The target is L-2-amino-thiazoline-4-carboxylic acid hydrolase from a Gammaproteobacteria bacterium, or possibly one domain of it. The site is mostly helical, with hydrophobic patches set among charged side chains.

Target sequence: MKDDALRTELEGANANRAVLYYLIFVEVRNALGEDRAIEIMKRAIYQRGSETSLPIKQFSPNRIRELGEYHVKHSAGGGKLFNPEIQRLDDSAFEVLNTTCPLKQAWIDYGLTDAEVALMCDIGSAIDYGKFEGAGFTFEVDTWKPGKRGCCTLKAYAATRSEDAH

Starting minibinder, with two helices and 63 residues: RRRFRRRERLNEILEENYRRFRKIEQLLRESGDEEDEEILEEILEIFQAFLTVARRALRELER

Backbone model:
């Protein structure tokens, strides 16, 4: 039985997390400077991401097609929070566009400028780096910038150790 | 005068999220519905992610 109240709480929790990330970032930036604040935020977010690596470690390092299928199937809120759109899915690469992002929307609603939203998306992407790199994949994110459709594009690849002899 | 202090606002947000976290924990313990449990677990994971960031940031601000 689906509960609209619980789904509203899920959306609200993401929005609150986004606002809190920004307020923490600003407080740390004011105290320690912008470069240091970015580093602290990314390290913490990366750490949390790496704590969620276990379910996808089963596909490491080369089972990229299965990784991608798993990721999309388990996207948050039954896929409704990020509405992922596969851009590439084969044996060597998985690339997915998050067509929506509740964090980006919360930052926009809070009144951040385009530059601030792009920076916060960059900072927030550390969670995906933590998750995918922690599981043993080569990973990068094409984060949102003004003019980009949707939000961030996640890109996971097989580890490159196959070039090395055993 | 209405000077917005980010530290005071951060504390208010932390207190509100802490109360919500405890309420969600209670609902999860009382839930018998598998779908509701999945949503509640997703919400708890969001609060855990926030707490990780908040604890590190506060530690850095203290020193």
């Amino acid at each position: 039985m689906k509960d609209d109240a619980l789904r509203t709480e899920l959306e609200g929790a993401n929005a609150n997390r986004a606002v809190l990330y920004y307020l923490i970032f600003v407080e740390v930036r004011n105290a320690l400077g912008e470069d240091r604040a970015i580093e602290i935020m990314k390290r913490a977010i990366y750490q949390r991401g790496s704590e969620t690596s276990l379910p996808i470690k089963q596909f490491s390092p080369n089972r990229i097609r299965e990784l991608g299928e798993y990721h999309v199937k388990h996207s948050a809120g039954g896929g409704k929070l990020f509405n992922p759109e596969i851009q590439r899915l084969d044996d060597s690469a998985f690339e997915v566009l998050n067509t929506t992002c509740p964090l980006k929307q919360a930052w926009i609603d809070y009144g951040l400028t385009d530059a601030e939203v792009a920076l916060m998306c960059d900072i927030g992407s550390a969670i995906d780096y933590g998750k995918f790199e922690g599981a043993g994949f080569t990973f990068e994110v094409d984060t949102w910038k003004p003019g980009k459709r949707g939000c961030c594009t996640l890109k996971a690849y097989a580890a490159t150790r196959s070039e090395d002899a055993h | 005068r209405r000077r917005f202090r980010r530290r005071e606002r951060l504390n208010e947000i932390l207190e509100e999220n802490y109360r919500r976290f405890r309420k969600i924990e209670q609902l999860l313990r009382e839930s018998g519905d598998e779908e509701d449990e999945e949503i509640l677990e997703e919400i708890l994971e969001i609060f855990q992610a926030f707490l990780t960031v908040a604890r590190r940031a506060l530690r850095e601000l203290e020193r």

All structures and binding effects here are computed, and only experiments could confirm them. Each round mutates the baseline, the best design so far.

## Round 1: positions 49 and 60

Problem: Binder A49 rests against target R48, while binder E60 forms a salt bridge with target R36 and touches I40. What do A49S and E60V do?

Solution: The pair is predicted to be deleterious, and the baseline stays. No reliable pose emerges, so the new contacts are unknown. Valine cannot form a salt bridge, but neither mutation can be singled out.

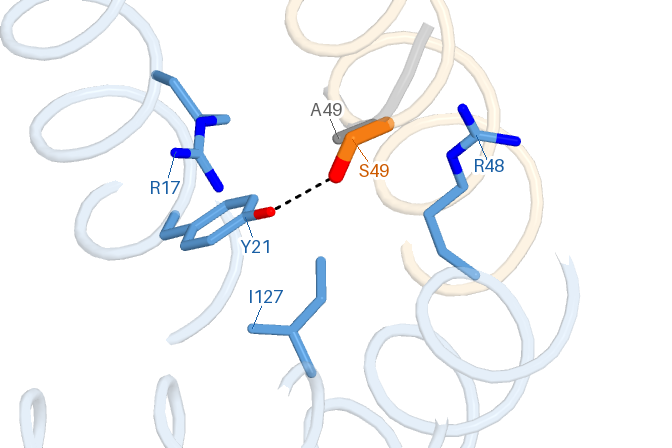
A49S near target R17, Y21 and R48, with the old side chain gray, the new one orange and target residues blue. Only one of the repeated predictions is pictured each time, with dashes for its possible hydrogen bonds; the text counts only contacts that most of the models share.

## Round 2: positions 46 and 56

Problem: Binder I46 lies against target A13, N14 and R17. Binder R56 touches target A44, close to the positive R43. How do I46V and R56I fare?

Solution: They are predicted to be beneficial and enter the baseline. V46 keeps the same partners, I56 meets target A44 and Q47, and binder E60 gains a salt bridge to target R43. Relieving charge repulsion may explain the gain, though valine could also contribute.

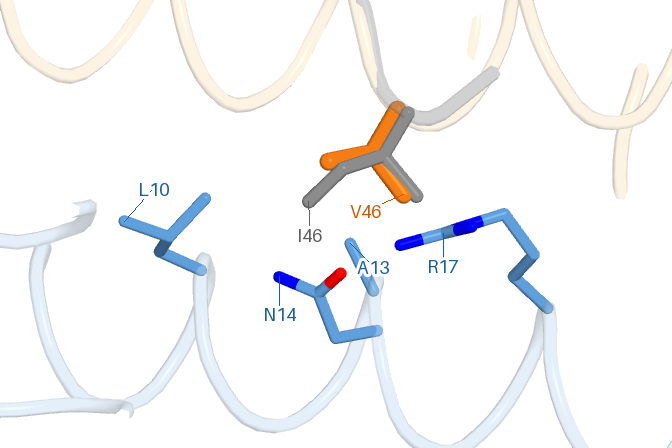
I46V beside target A13, N14 and R17.

## Round 3: positions 7 and 39

Problem: Binder R7 touches target E27, and binder I39 touches target L6. What follows from R7G and I39L?

Solution: The predicted effect is neutral, so neither is kept. G7 only grazes target E27, while L39 holds target L6 and adds D3. The changes may be minor or may offset each other.

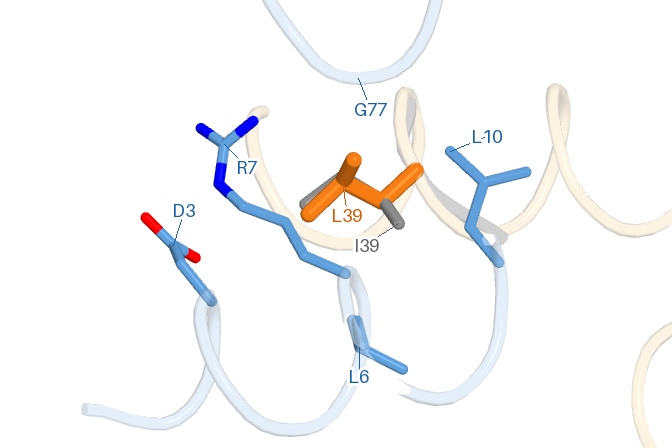
I39L near target D3, L6 and L10.

## Round 4: positions 10, 45 and 50

Problem: Binder L10 contacts target I24, binder E45 grazes target R48, and binder F50 covers target R17, L20, Y21 and I24. What about L10V, E45Y and F50W?

Solution: This set is predicted to be strongly deleterious and is dropped. Y45 reaches target R48 and T52, but V10 loses steady contact and W50 retains only target R17 and L20. Poorer hydrophobic packing around target I24 is a plausible cause.

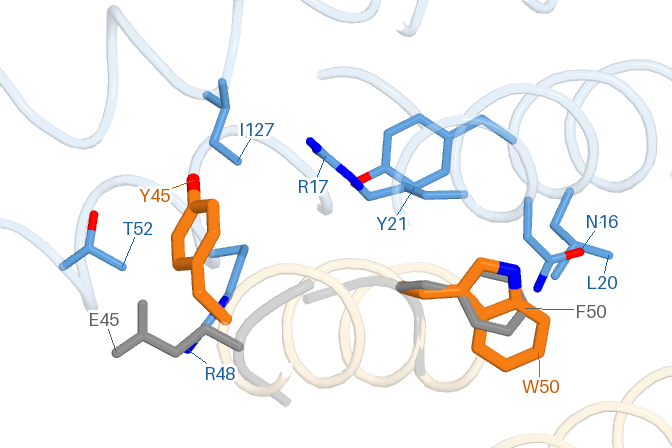
F50W and E45Y with target R17, L20, Y21, R48 and T52.

## Round 5: position 61

Problem: Binder L61 nestles against target E27, V28 and L32. What does L61A do?

Solution: Alanine is predicted to be deleterious, so leucine stays. A61 reaches only target V28, and binder E60 loses its salt bridge to target R36. A large hydrophobic side chain probably anchors this end of the helix.

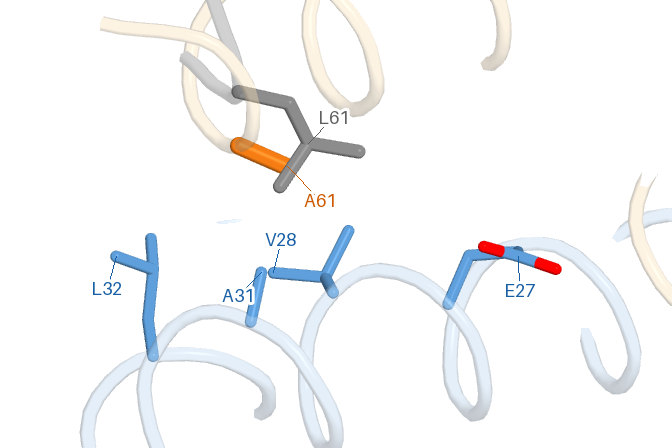
L61A facing target E27, V28 and L32.

## Round 6: positions 45, 49 and 50

Problem: Binder E45 skims target R48, binder A49 leans on it, and binder F50 spans target R17, L20, Y21 and I24. How do E45S, A49S and F50M fare?

Solution: Together they are predicted to be beneficial, and all are carried forward. Both serines hydrogen-bond to target R48, and M50 settles against target N16, R17 and L20. Small hydroxyl groups may suit the arginine while flexible methionine adapts to the surface, but their contributions cannot be separated.

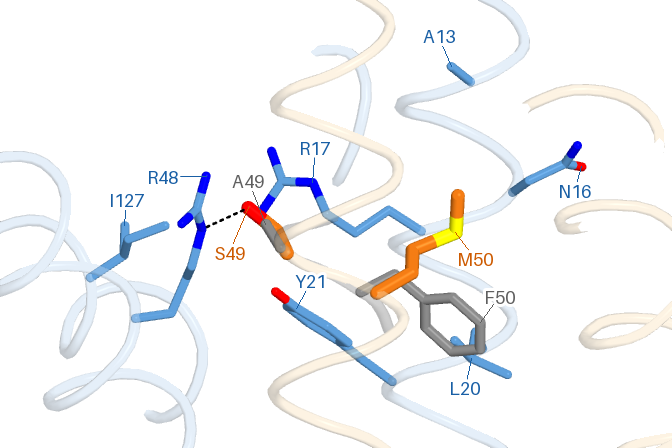
F50M and A49S with target N16, R17, L20 and R48.

## Round 7: positions 6, 7 and 50

Problem: Binder R6 and R7 form salt bridges with target E27, and R6 also touches target V26. Binder M50 meets target N16, R17 and L20. What comes of R6H, R7T and M50Y?

Solution: The prediction is deleterious, leaving the baseline unchanged. H6 hydrogen-bonds to target E27, T7 has no lasting contact, and Y50 keeps only target L20. Although binder R9 picks up a salt bridge to target E27, weaker charge pairing or a poor tyrosine fit may be responsible.

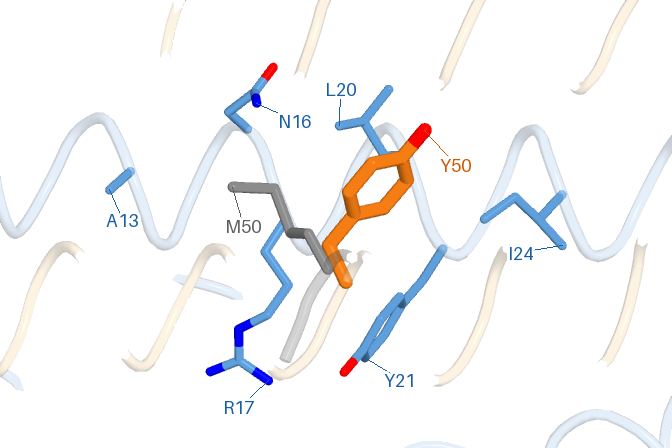
M50Y near target N16, R17 and L20.

## Round 8: positions 36, 50 and 60

Problem: Binder D36 pairs with target K2 and touches L6, near the like-charged D3. Binder M50 contacts target N16, R17 and L20, and binder E60 pairs with target R43 and touches I40. What do D36A, M50G and E60T do?

Solution: They are predicted to be strongly deleterious and are discarded. A36 and G50 scarcely reach the target, and T60 keeps only target I40. Lost salt bridges and packing probably add up, and glycine may also destabilize the helix.

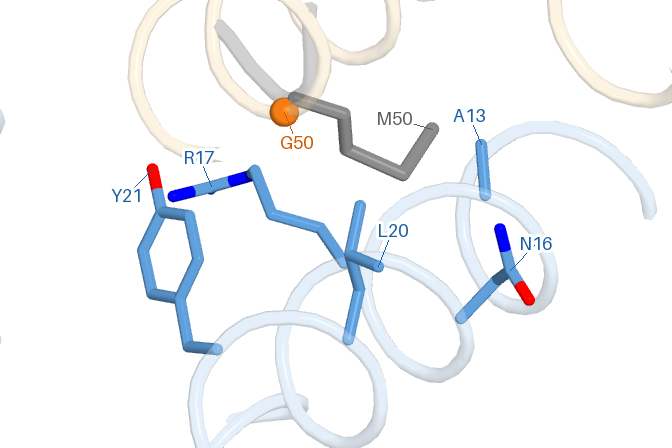
M50G beside target N16, R17 and L20.

## Round 9: position 29

Problem: Binder R29 has no persistent target contact. Does R29A matter?

Solution: It is predicted to be neutral and is not adopted. Alanine makes no steady contact either, as fits a position outside the interface.

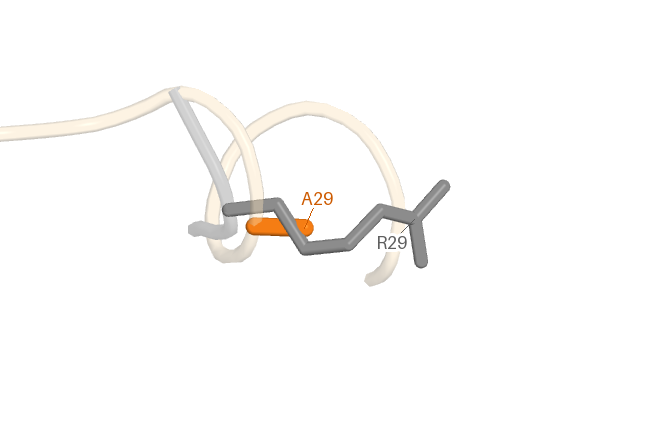
R29A, with no target residue close enough to draw.

## Round 10: position 50

Problem: Binder M50 sits against target N16, R17 and L20. How does M50I compare?

Solution: The swap is neutral in the prediction, so methionine remains. I50 loses target N16 but keeps R17 and L20, suggesting that those are the more important partners.

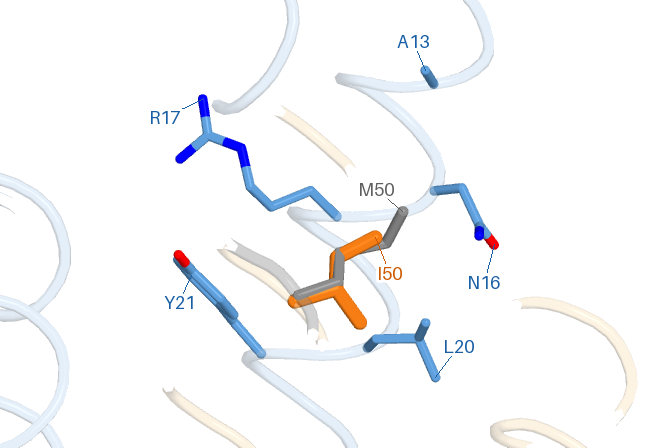
M50I with target N16, R17 and L20.

## Round 11: positions 33 and 61

Problem: Binder D33 forms a salt bridge with target K2, and binder L61 contacts target E27, V28 and L32. What happens with D33S and L61A?

Solution: The combination is predicted to be deleterious and is set aside. S33 loses steady contact, and A61 again reaches only target V28. Given round 5, L61A could account for this, leaving the cost of D33S uncertain.

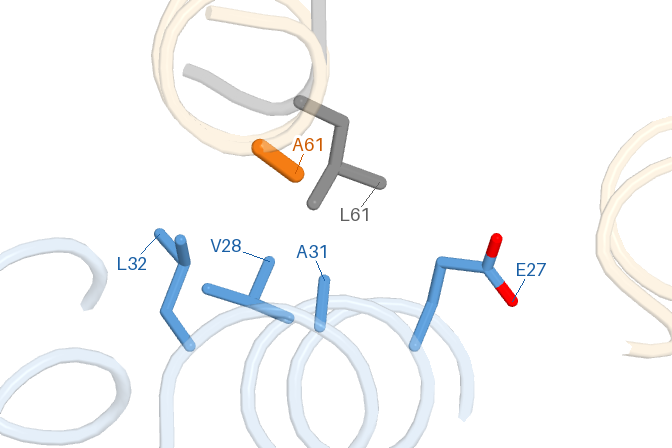
L61A near target E27, V28 and L32.

## Round 12: positions 42, 58 and 60

Problem: Binder E42 touches target L10 and hydrogen-bonds to the G77 backbone. Binder L58 meets target I24, and binder E60 contacts target I40 and R43. How do E42K, L58E and E60L fare?

Solution: A strongly deleterious effect is predicted, so the baseline holds. K42 bonds to the target H74 backbone instead, E58 loses steady contact, and L60 shifts to target V28. Trading hydrophobic packing for charge at 58 and losing the salt bridge at 60 may both hurt.

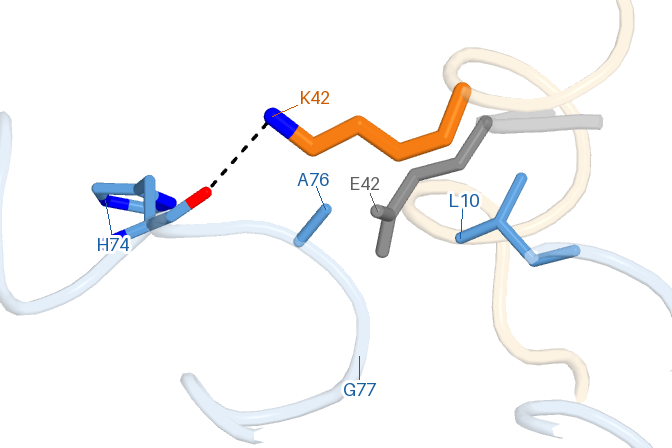
E42K among target L10, H74, A76 and G77.

## Round 13: position 36

Problem: Binder D36 touches target L6 and pairs with K2, but lies near the negative D3. What does D36Q change?

Solution: The predicted result is neutral, and aspartate stays. Q36 retains only target L6. Removing the charge ends both an attraction and a repulsion, which may cancel.

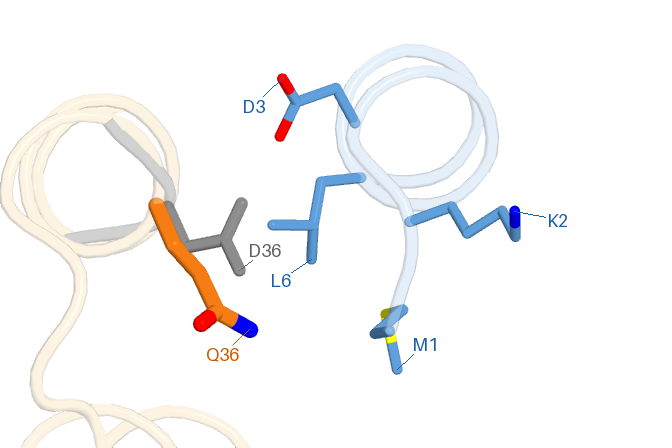
D36Q near target K2, D3 and L6.

## Round 14: position 48

Problem: Binder Q48 lies against target R48. What is the effect of Q48E?

Solution: It is predicted to be neutral and is not retained. E48 forms a salt bridge with target R48, but the attraction may only just repay the cost of drawing charged groups out of water.

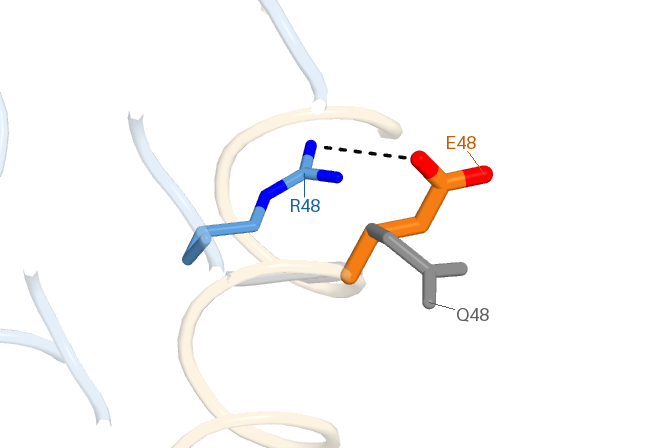
Binder Q48E beside target R48.

## Round 15: position 43

Problem: Binder I43 rests on target E9 and L10. How does I43E fare?

Solution: Glutamate is predicted to be beneficial and joins the baseline. E43 only brushes target E9, L10 and A13, so its own contacts do not explain the gain. Binder I13 now meets target N16 and V19, and binder N17 hydrogen-bonds to the target A13 backbone, suggesting that the first helix seats better.

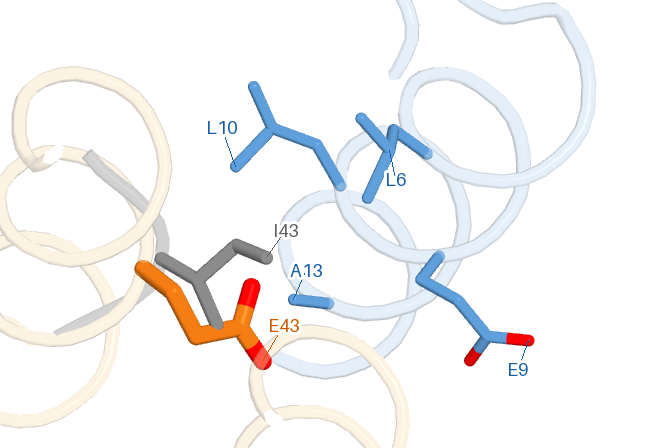
I43E near target E9, L10 and A13.

## Round 16: position 20

Problem: Binder R20 forms a salt bridge with target E9 and lies along G12 and A13. What does R20E do?

Solution: The reversal is predicted to be deleterious, so arginine stays. Binder E20 and E43 both sit near the negative target E9, and binder L10 and I13 lose some packing. Repulsion probably unseats the first helix.

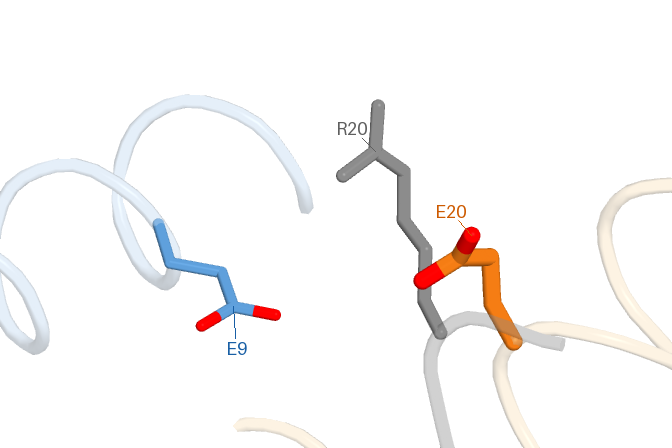
R20E near target E9, with the old binder laid onto the new pose.

## Round 17: positions 17 and 39

Problem: Binder N17 hydrogen-bonds to target N16 and the A13 backbone, and binder I39 contacts target L10. What follows from N17E and I39L?

Solution: These are predicted to be deleterious, and neither is kept. E17 retains the bond to target N16 but loses the backbone bond, plausibly because glutamate lacks asparagine's hydrogen-bond donor. L39 moves to target L6, which binder L28 no longer touches. Either mutation could be responsible.

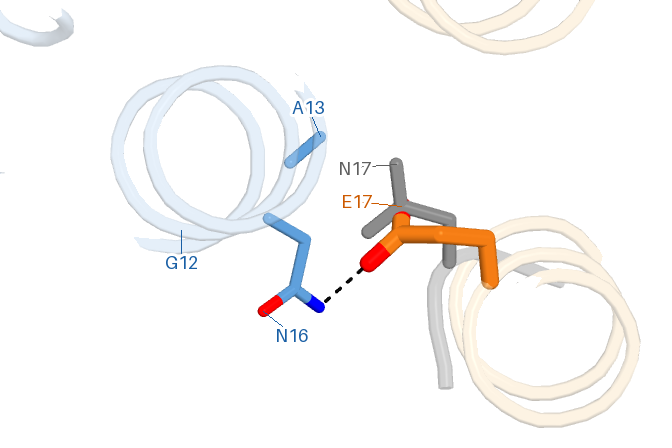
N17E with target G12, A13 and N16.

## Round 18: positions 42, 52 and 61

Problem: Binder E42 contacts target L10, A76 and the G77 backbone. Binder T52 touches target R48, and binder L61 meets target E27, V28 and L32. What about E42H, T52Q and L61F?

Solution: The set is predicted to be neutral, and the baseline stands. H42 hydrogen-bonds to target N14, Q52 bonds to target E51, and F61 covers target V28, A31 and L32. These contacts may be balanced by the salt bridges that binder R7 and D36 lose.

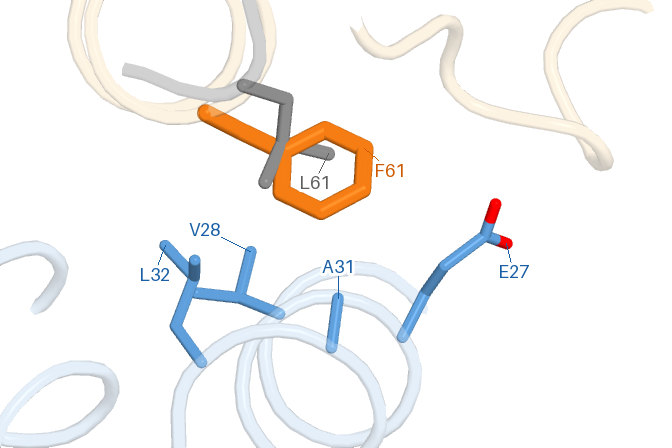
L61F against target V28, A31 and L32.

## The resulting design

The best design is the round 15 baseline, carrying I43E, E45S, I46V, A49S, F50M and R56I. It is predicted to be far better than the start, with a confidently modelled interface.

Final sequence: RRRFRRRERLNEILEENYRRFRKIEQLLRESGDEEDEEILEEELSVFQSMLTVARIALRELER

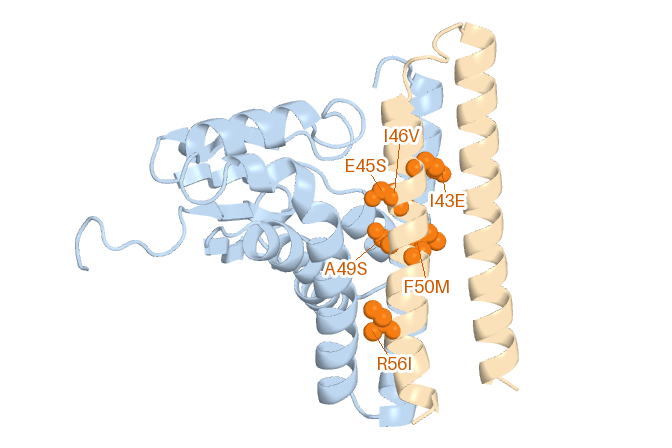
The whole final complex, with the target pale blue, the binder pale orange and side chains that differ from the start as orange spheres.

## What this target wants

The predictions favor hydrophobic side chains at binder positions 10, 13, 50 and 58, covering the stretch from target N16 to I24. Methionine or isoleucine suits position 50, whereas glycine, tyrosine and tryptophan appear only in deleterious combinations. Position 61 needs bulk against target V28 and L32, so alanine is best avoided.

Around this core, the predictions favor arginine at binder 20 opposite target E9, and glutamate at 43 for reasons that seem indirect. Evidence from combined mutations supports positive charge near target E27, asparagine at binder 17, glutamate at 60 facing target R36 and R43, and serines at 45 and 49 beside target R48. Valine at 46 with uncharged isoleucine at 56 also fits.

The main things to avoid are shrinking the hydrophobic anchors and placing negative charge at binder 20. An added salt bridge, as at binder 48, does not by itself ensure a predicted gain.